Substitutions in a minibinder against a bacterial acylphosphatase

Target, a bacterial acylphosphatase: MPVASRRIVVSGFVQGVGFRAFVLREAQRLGVRGRVWNRPDGRVEAILEHEDAETLAALIQRIEAGPGRVDSVQVSEGAEHGFSDFQITTPQGQV

Starting binder, 80 residues: DDDEDEYRLYIAMDLALDVYEDLQEALQDGGGDEETIRRTRRRFRKYFRKFRREFRRFRRRHGVKDSSFFLRRERLFRNA

Backbone model:
Amino acid sequence: MPVASRRIVVSGFVQGVGFRAFVLREAQRLGVRGRVWNRPDGRVEAILEHEDAETLAALIQRIEAGPGRVDSVQVSEGAEHGFSDFQITTPQGQV
Amino acid sequence: DDDEDEYRLYIAMDLALDVYEDLQEALQDGGGDEETIRRTRRRFRKYFRKFRREFRRFRRRHGVKDSSFFLRRERLFRNA
């Protein structure tokens, strides 16, 4: 089964408000694997993986309604990493 | 509800991690002055204390659970 992958970058007032925890919860509820972290520039970035692209679209819609204030979500095709779970990481990749 | 309690704990961890990252940036880049470092460390200690309280409450309510992720985060924060 091919795995769909998306890379997203979320702009707005999205750091320091529990945003990464929200993304993790919604990803777990939808069975989406991946990683989410804070960027030094104040944005939140994530890699999202699932077999069904519609599931990724549903997660992205939920992320648009996340805590704080989401001003925009930039979405691009990602490379498959083969994540087995969803986790919050630091910018340096520490779990 | 287990799901809501775990989410509450993830929120507390996320908020502590956010201030931890701010503190590391202030310390590593040499860009933070003494007052910024002092203020950020004080904020970090506040959020770390809240995370520890939430983690202790979670473990008491839900008993034995795989807590290795939260234990690793707690250890990271304690060494900051």

The site comprises a target helix bearing R20, A21, F22, L24, R25 and R29, the preceding G16–G18 loop, N38, and a C-terminal stretch from Q87 to V95. The binder lays its first helix along the target's helix and loop, while its third helix meets the C-terminal stretch. All structures and binding effects here are predicted from computer models, and none is measured. The starting binder is the current lead at the outset, and each trial alters the current lead.

Trial 1. Is the E4R variant predicted to bind more tightly than the current lead? Result: No, far less tightly. Binder E4, early in the first helix, forms salt bridges with target R25 and R29. Arginine makes no lasting contact there, probably because like charges repel. Further along, binder D14 loses hydrogen bonds to the target backbone.

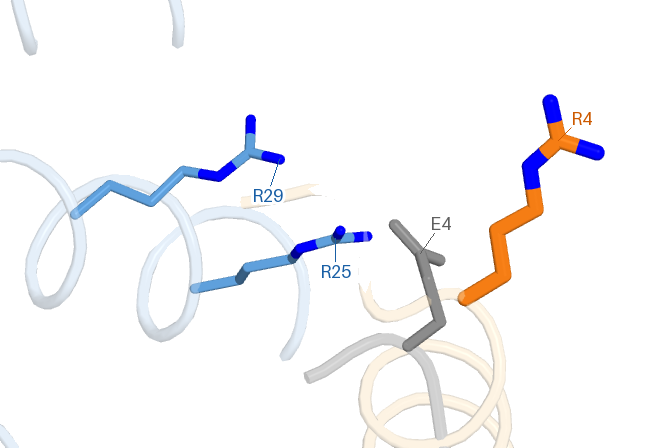
E4R beside target R25 and R29, with the old side chain gray, the new one orange and target residues blue. These views use one predicted model apiece and draw its polar contacts as dashes; the text goes by what most predictions agree on, which may be fewer bonds.

Trial 2. Would Y10E + R72Q be expected to weaken binding or strengthen it? Result: Weaken it greatly. Binder Y10 rests against target L24, whereas glutamate pairs with target R25 in a different binding pose. In the third helix, the light touch of R72 on target V95 disappears. The new salt bridge apparently cannot make up for the other changes.

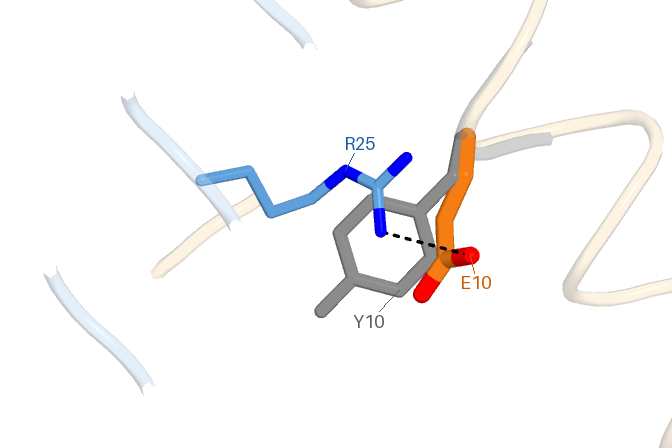
Y10E near target R25, with the old binder overlaid on the new pose.

Trial 3. Could E4K + R73Y boost predicted binding? Result: No, it likely reduces binding sharply. Lysine gives up the salt bridges to target R25 and R29. Tyrosine at binder position 73 still lies against target V95 but drops the hydrogen bond to the I88 backbone, and the pose shifts. Given trial 1, the charge reversal is a plausible cause.

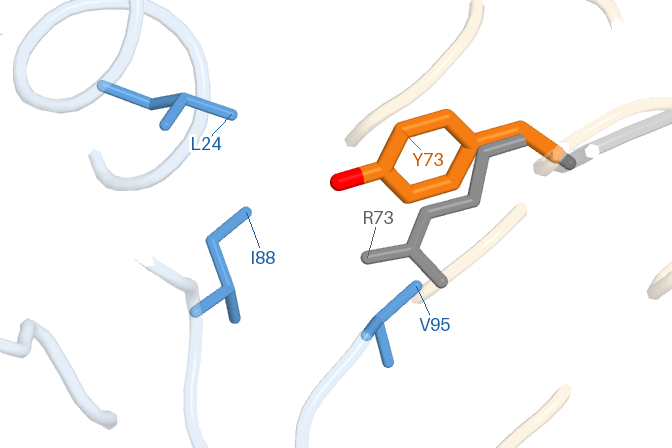
R73Y with target L24, I88 and V95, the old binder overlaid on the new pose.

Trial 4. Is the binder improved by L15Y + L17F? Result: It appears not; predicted binding worsens greatly. In the middle of the first helix, L15 sits against target G16 and V17, and L17 against target R20. The variant cannot be placed reliably on the target. Aromatic rings may be too bulky here, though either substitution could be responsible.

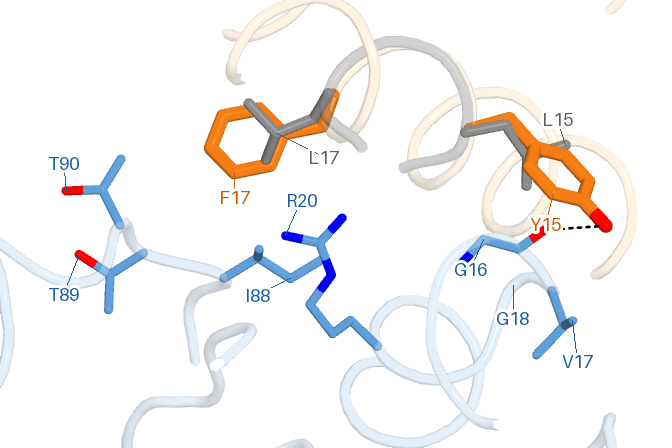
L15Y + L17F near target G16, V17, G18 and R20.

Trial 5. Does E4Y give tighter modelled binding than the current lead? Result: No, much looser. Tyrosine finds no stable partner in place of target R25 and R29. Since a neutral residue also fares badly, losing the negative charge seems costly even without added repulsion.

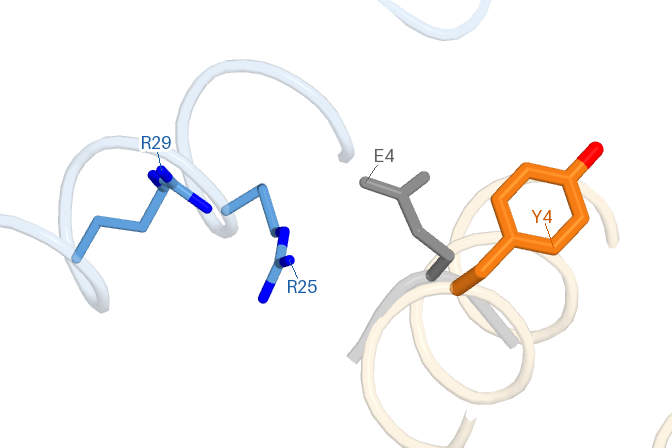
E4Y beside target R25 and R29.

Trial 6. Would the D3E + L15A variant be predicted to bind more weakly or more strongly? Result: Far more weakly, most likely. Binder D3 pairs with target R29, and glutamate preserves that charge, while alanine removes most of the side chain covering target G16 and V17. No dependable pose emerges. L15A is the more drastic change, but the two are not separated.

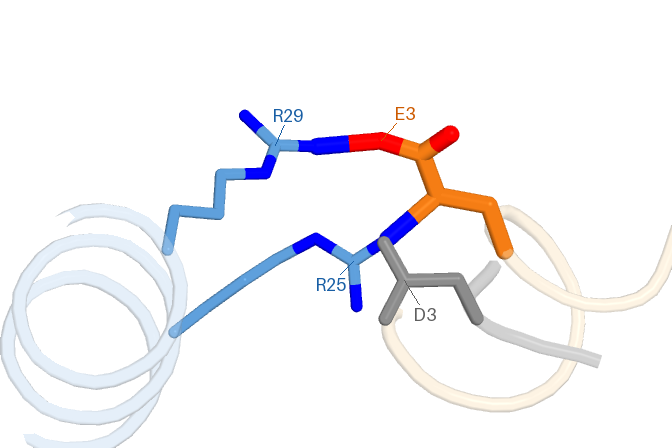
D3E near target R25 and R29.

Trial 7. Could L15M raise the expected affinity? Result: No, it likely lowers it. Methionine keeps contact with target G16 but leaves V17, and neighboring binder D14 loses its contact with target G18 and its hydrogen bond to the A21 backbone. A flexible, unbranched chain may seat this part of the helix less well.

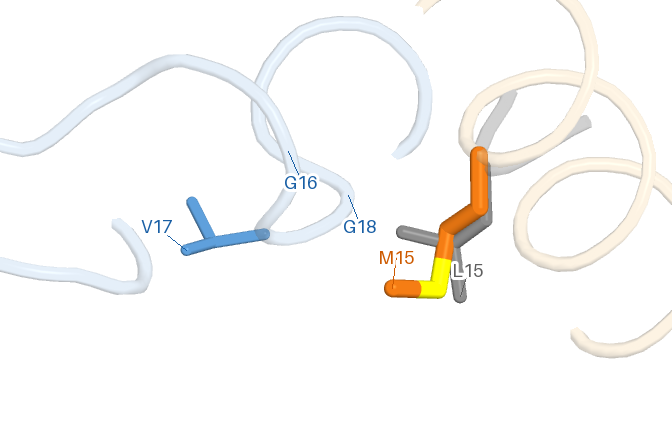
L15M against target G16, V17 and G18.

Trial 8. Is D14H an improvement? Result: It appears not; computed binding falls steeply. Binder D14 forms a salt bridge with target R20 and hydrogen bonds to the backbone of R20 and A21. Backbone NH groups at the start of a helix suit a small carboxylate. Histidine is larger and lacks the negative charge, which may be why no reliable pose is found.

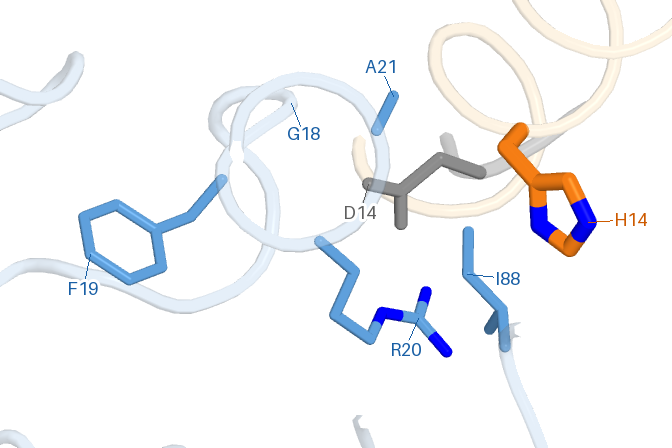
D14H among target G18, F19, R20 and A21.

Trial 9. Is the Y10L + D18T variant modelled to bind more tightly than the current lead? Result: Yes, more tightly. Leucine keeps the contact with target L24, a natural nonpolar match. Threonine stays against target G16 and hydrogen bonds to R20, where aspartate bonded to N38 and the G16 backbone. Either substitution may supply the gain, and both are carried forward in the new current lead.

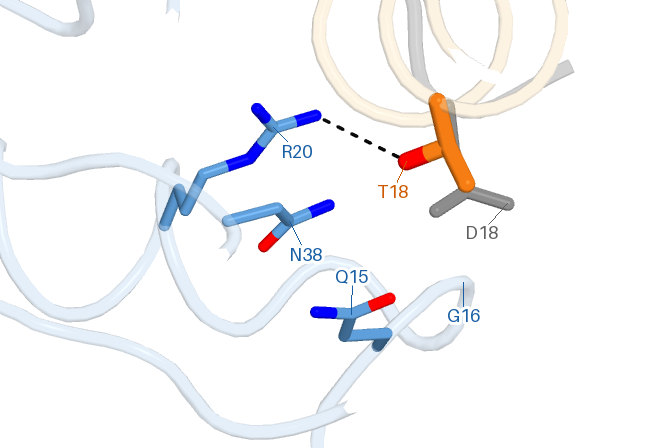
D18T with target Q15, G16, R20 and N38.

Trial 10. Would L15I make predicted binding weaker or stronger? Result: Probably neither; it is roughly equal. Isoleucine only grazes target G16 and G18, while binder T18 gains a hydrogen bond to target N38. A branched side chain of leucine's size seems sufficient, even without the V17 contact. The current lead keeps L15.

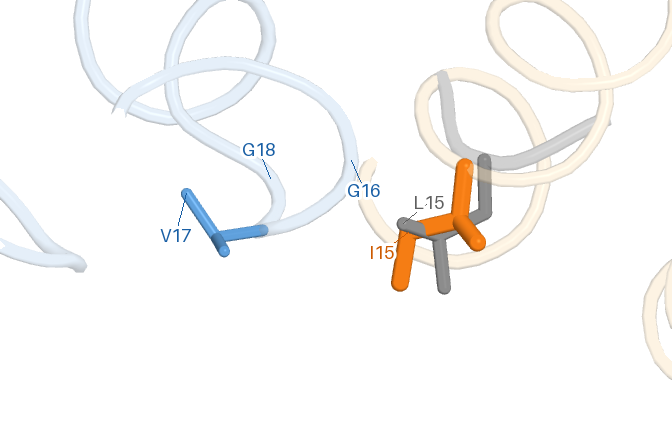
L15I beside target G16, V17 and G18.

Trial 11. Could Y7L boost modelled binding? Result: No, it likely cuts binding severely. Binder Y7 spreads across target A21, F22 and R25, but leucine merely brushes R25. Binder E4 also loses its salt bridge to R25, and L10 leaves target L24. The broad ring probably both covers this patch and positions its neighbors.

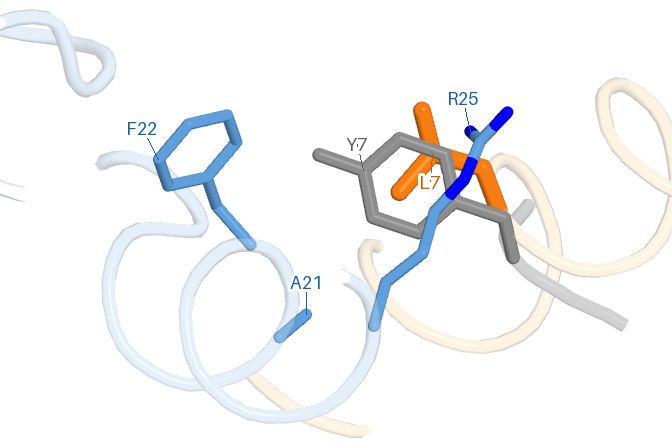
Y7L over target A21, F22 and R25.

Trial 12. Does E21Y + R73L improve the binder? Result: It appears not; expected binding is much worse. Binder E21 forms a salt bridge with target R20, and R73 hydrogen bonds to the backbone of target I88 and V95. Neither replacement can reproduce those interactions, and the pose becomes uncertain. The loss cannot be divided between them.

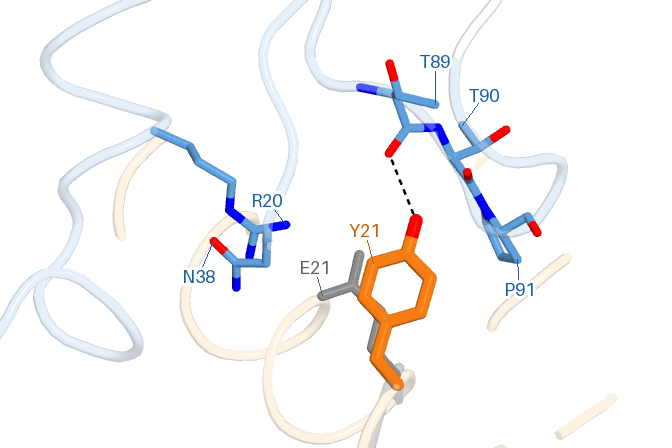
E21Y near target R20, N38, T89, T90 and P91.

Trial 13. Does D14S + R73Q tighten predicted binding? Result: No, it loosens it greatly. In the current lead, D14 bonds to the target backbone from F19 to A21 and pairs with R20. Serine is shorter and uncharged, and glutamine removes the charge that R73 offers the target's C-terminal backbone. No trustworthy pose results. Trial 8 points toward D14S, although R73Q may contribute.

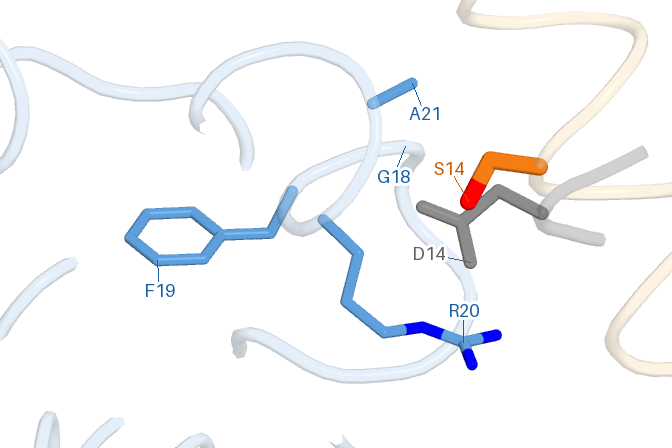
D14S among target G18, F19, R20 and A21.

Trial 14. Would K50R + R73Y be expected to bind more weakly or more strongly? Result: Probably neither; the two designs are about level. Binder position 50, in the second helix, makes no steady contact with either side chain. Y73 retains the contact with target V95 and a hydrogen bond to the I88 backbone. This tolerance suggests that E4K drives the loss in trial 3. Neither substitution is kept.

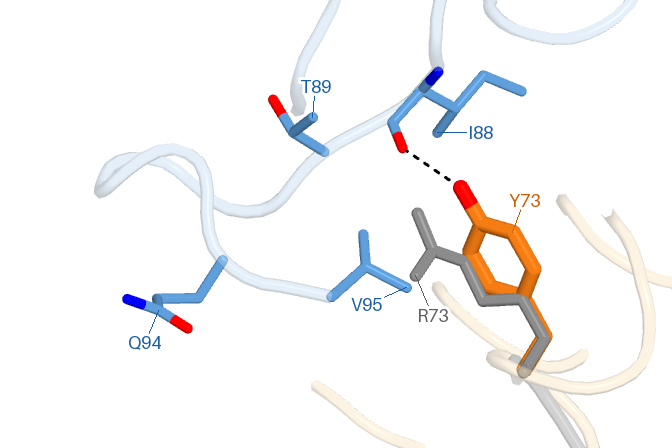
R73Y with target I88, T89, Q94 and V95.

Trial 15. Could I11V + L17A increase computed affinity? Result: No, it likely decreases it a great deal. Binder position 11 touches target A21 lightly either way, but alanine at 17 hardly reaches target R20, and binder D14 loses hydrogen bonds to the R20 and A21 backbone. Leucine may brace that arginine, though I11V could share the blame.

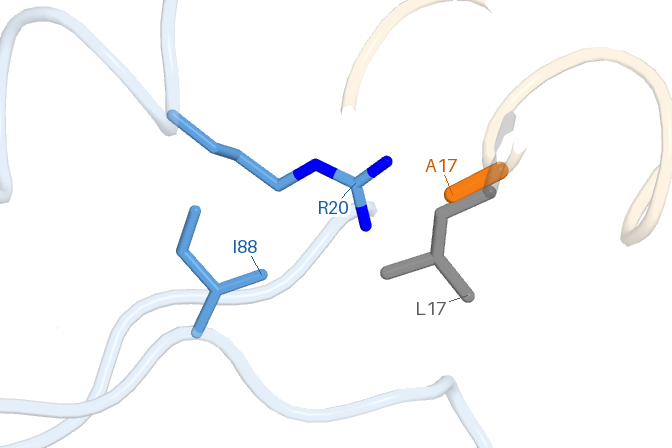
L17A near target R20 and I88.

Trial 16. Is the design improved by M13K? Result: It appears not; predicted binding drops sharply. Binder M13 only skims target I88, and lysine makes no persistent contact. So small a change in contacts does not explain the loss. Extra positive charge near an arginine-rich surface is one possibility.

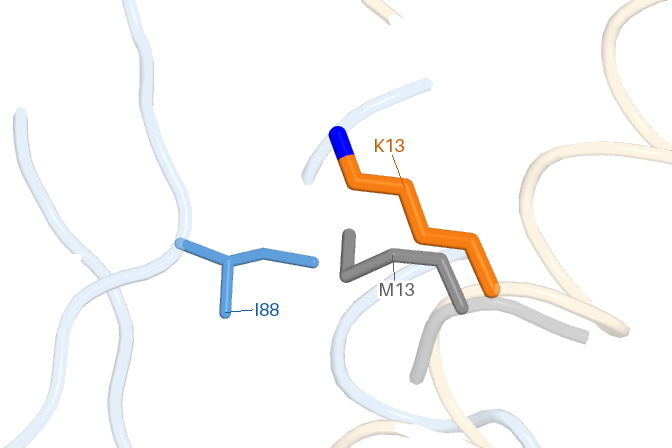
M13K beside target I88.

Trial 17. Is the E4K + Y7N variant expected to bind more tightly than the current lead? Result: No, much less tightly. The salt bridge from E4 to target R25 goes, as does the cover Y7 gives target A21 and F22. Both replacements only graze R25, and binder D14 again loses bonds to the target backbone. Earlier single substitutions suggest that both positions contribute.

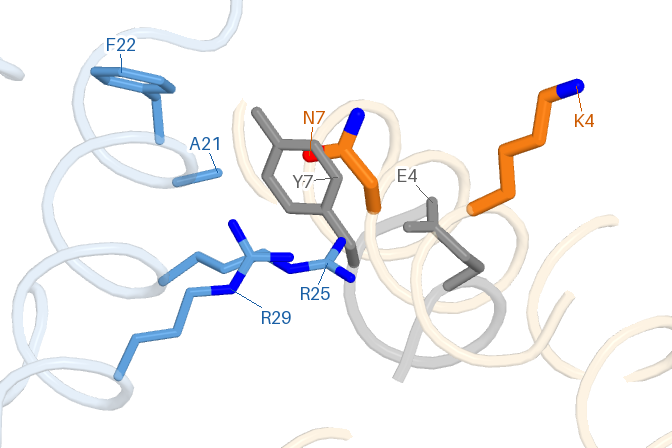
E4K + Y7N with target A21, F22, R25 and R29.

Trial 18. Would E21Y alone weaken or strengthen modelled binding? Result: Weaken it heavily, most likely. Without the glutamate that pairs with target R20, the binder has no well-defined pose. Lost charge, added bulk or both could be the reason, and this substitution could by itself account for trial 12.

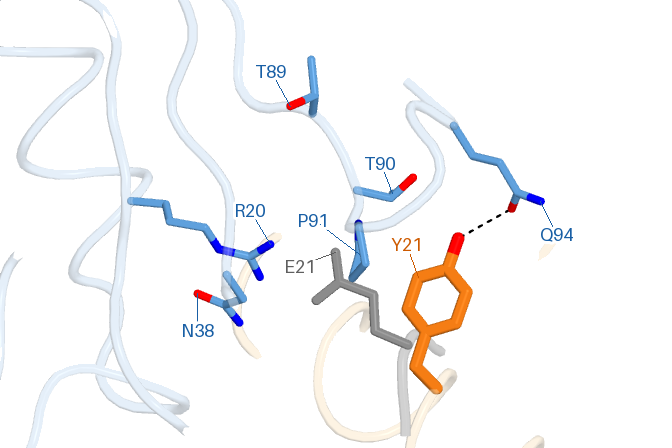
E21Y near target R20, N38, T89, T90, P91 and Q94.

Trial 19. Could F69Q boost predicted binding? Result: Yes, it likely does. In the current lead, F69 of the third helix leans on target Q87, whereas glutamine just touches target L24. The contacts do not clearly explain the gain, though a polar residue may suit this edge of the interface better. F69Q is carried forward.

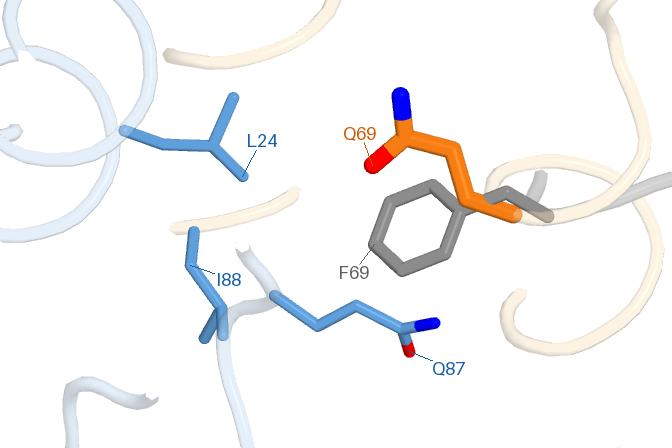
F69Q near target L24, Q87 and I88.

The best design overall carries Y10L + D18T + F69Q and is predicted to bind better than the starting binder, with a confidently modelled interface.

Final binder: DDDEDEYRLLIAMDLALTVYEDLQEALQDGGGDEETIRRTRRRFRKYFRKFRREFRRFRRRHGVKDSSQFLRRERLFRNA

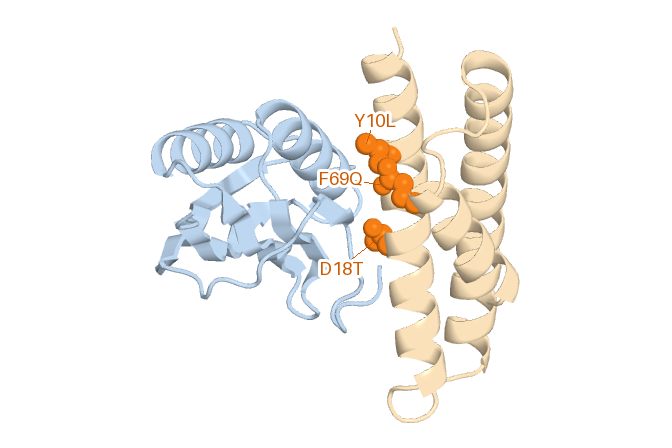
The final complex, with the target pale blue, the binder pale orange and the side chains that differ from the start as orange spheres.

For this target, the predictions favor a first helix that meets the arginines with acidic side chains. Binder E4 pairs with target R25 and R29, E21 with target R20, and D14 with both R20 and the backbone from F19 to A21. Between these, they favor tyrosine at binder position 7 across target A21, F22 and R25, leucine or isoleucine at 15 against the glycine-containing loop, and probably leucine at 17 alongside R20. Leucine at 10 and threonine at 18 are supported as a pair.

In the third helix, glutamine is preferred to phenylalanine at 69. Binder R72 and R73 hydrogen bond to the target's C-terminal stretch and lie against V95, although tyrosine seems acceptable at 73. The predictions argue against removing the acids at 4, 14 or 21, placing positive charge at 4 or 13, shrinking the side chain at 7, or using methionine at 15.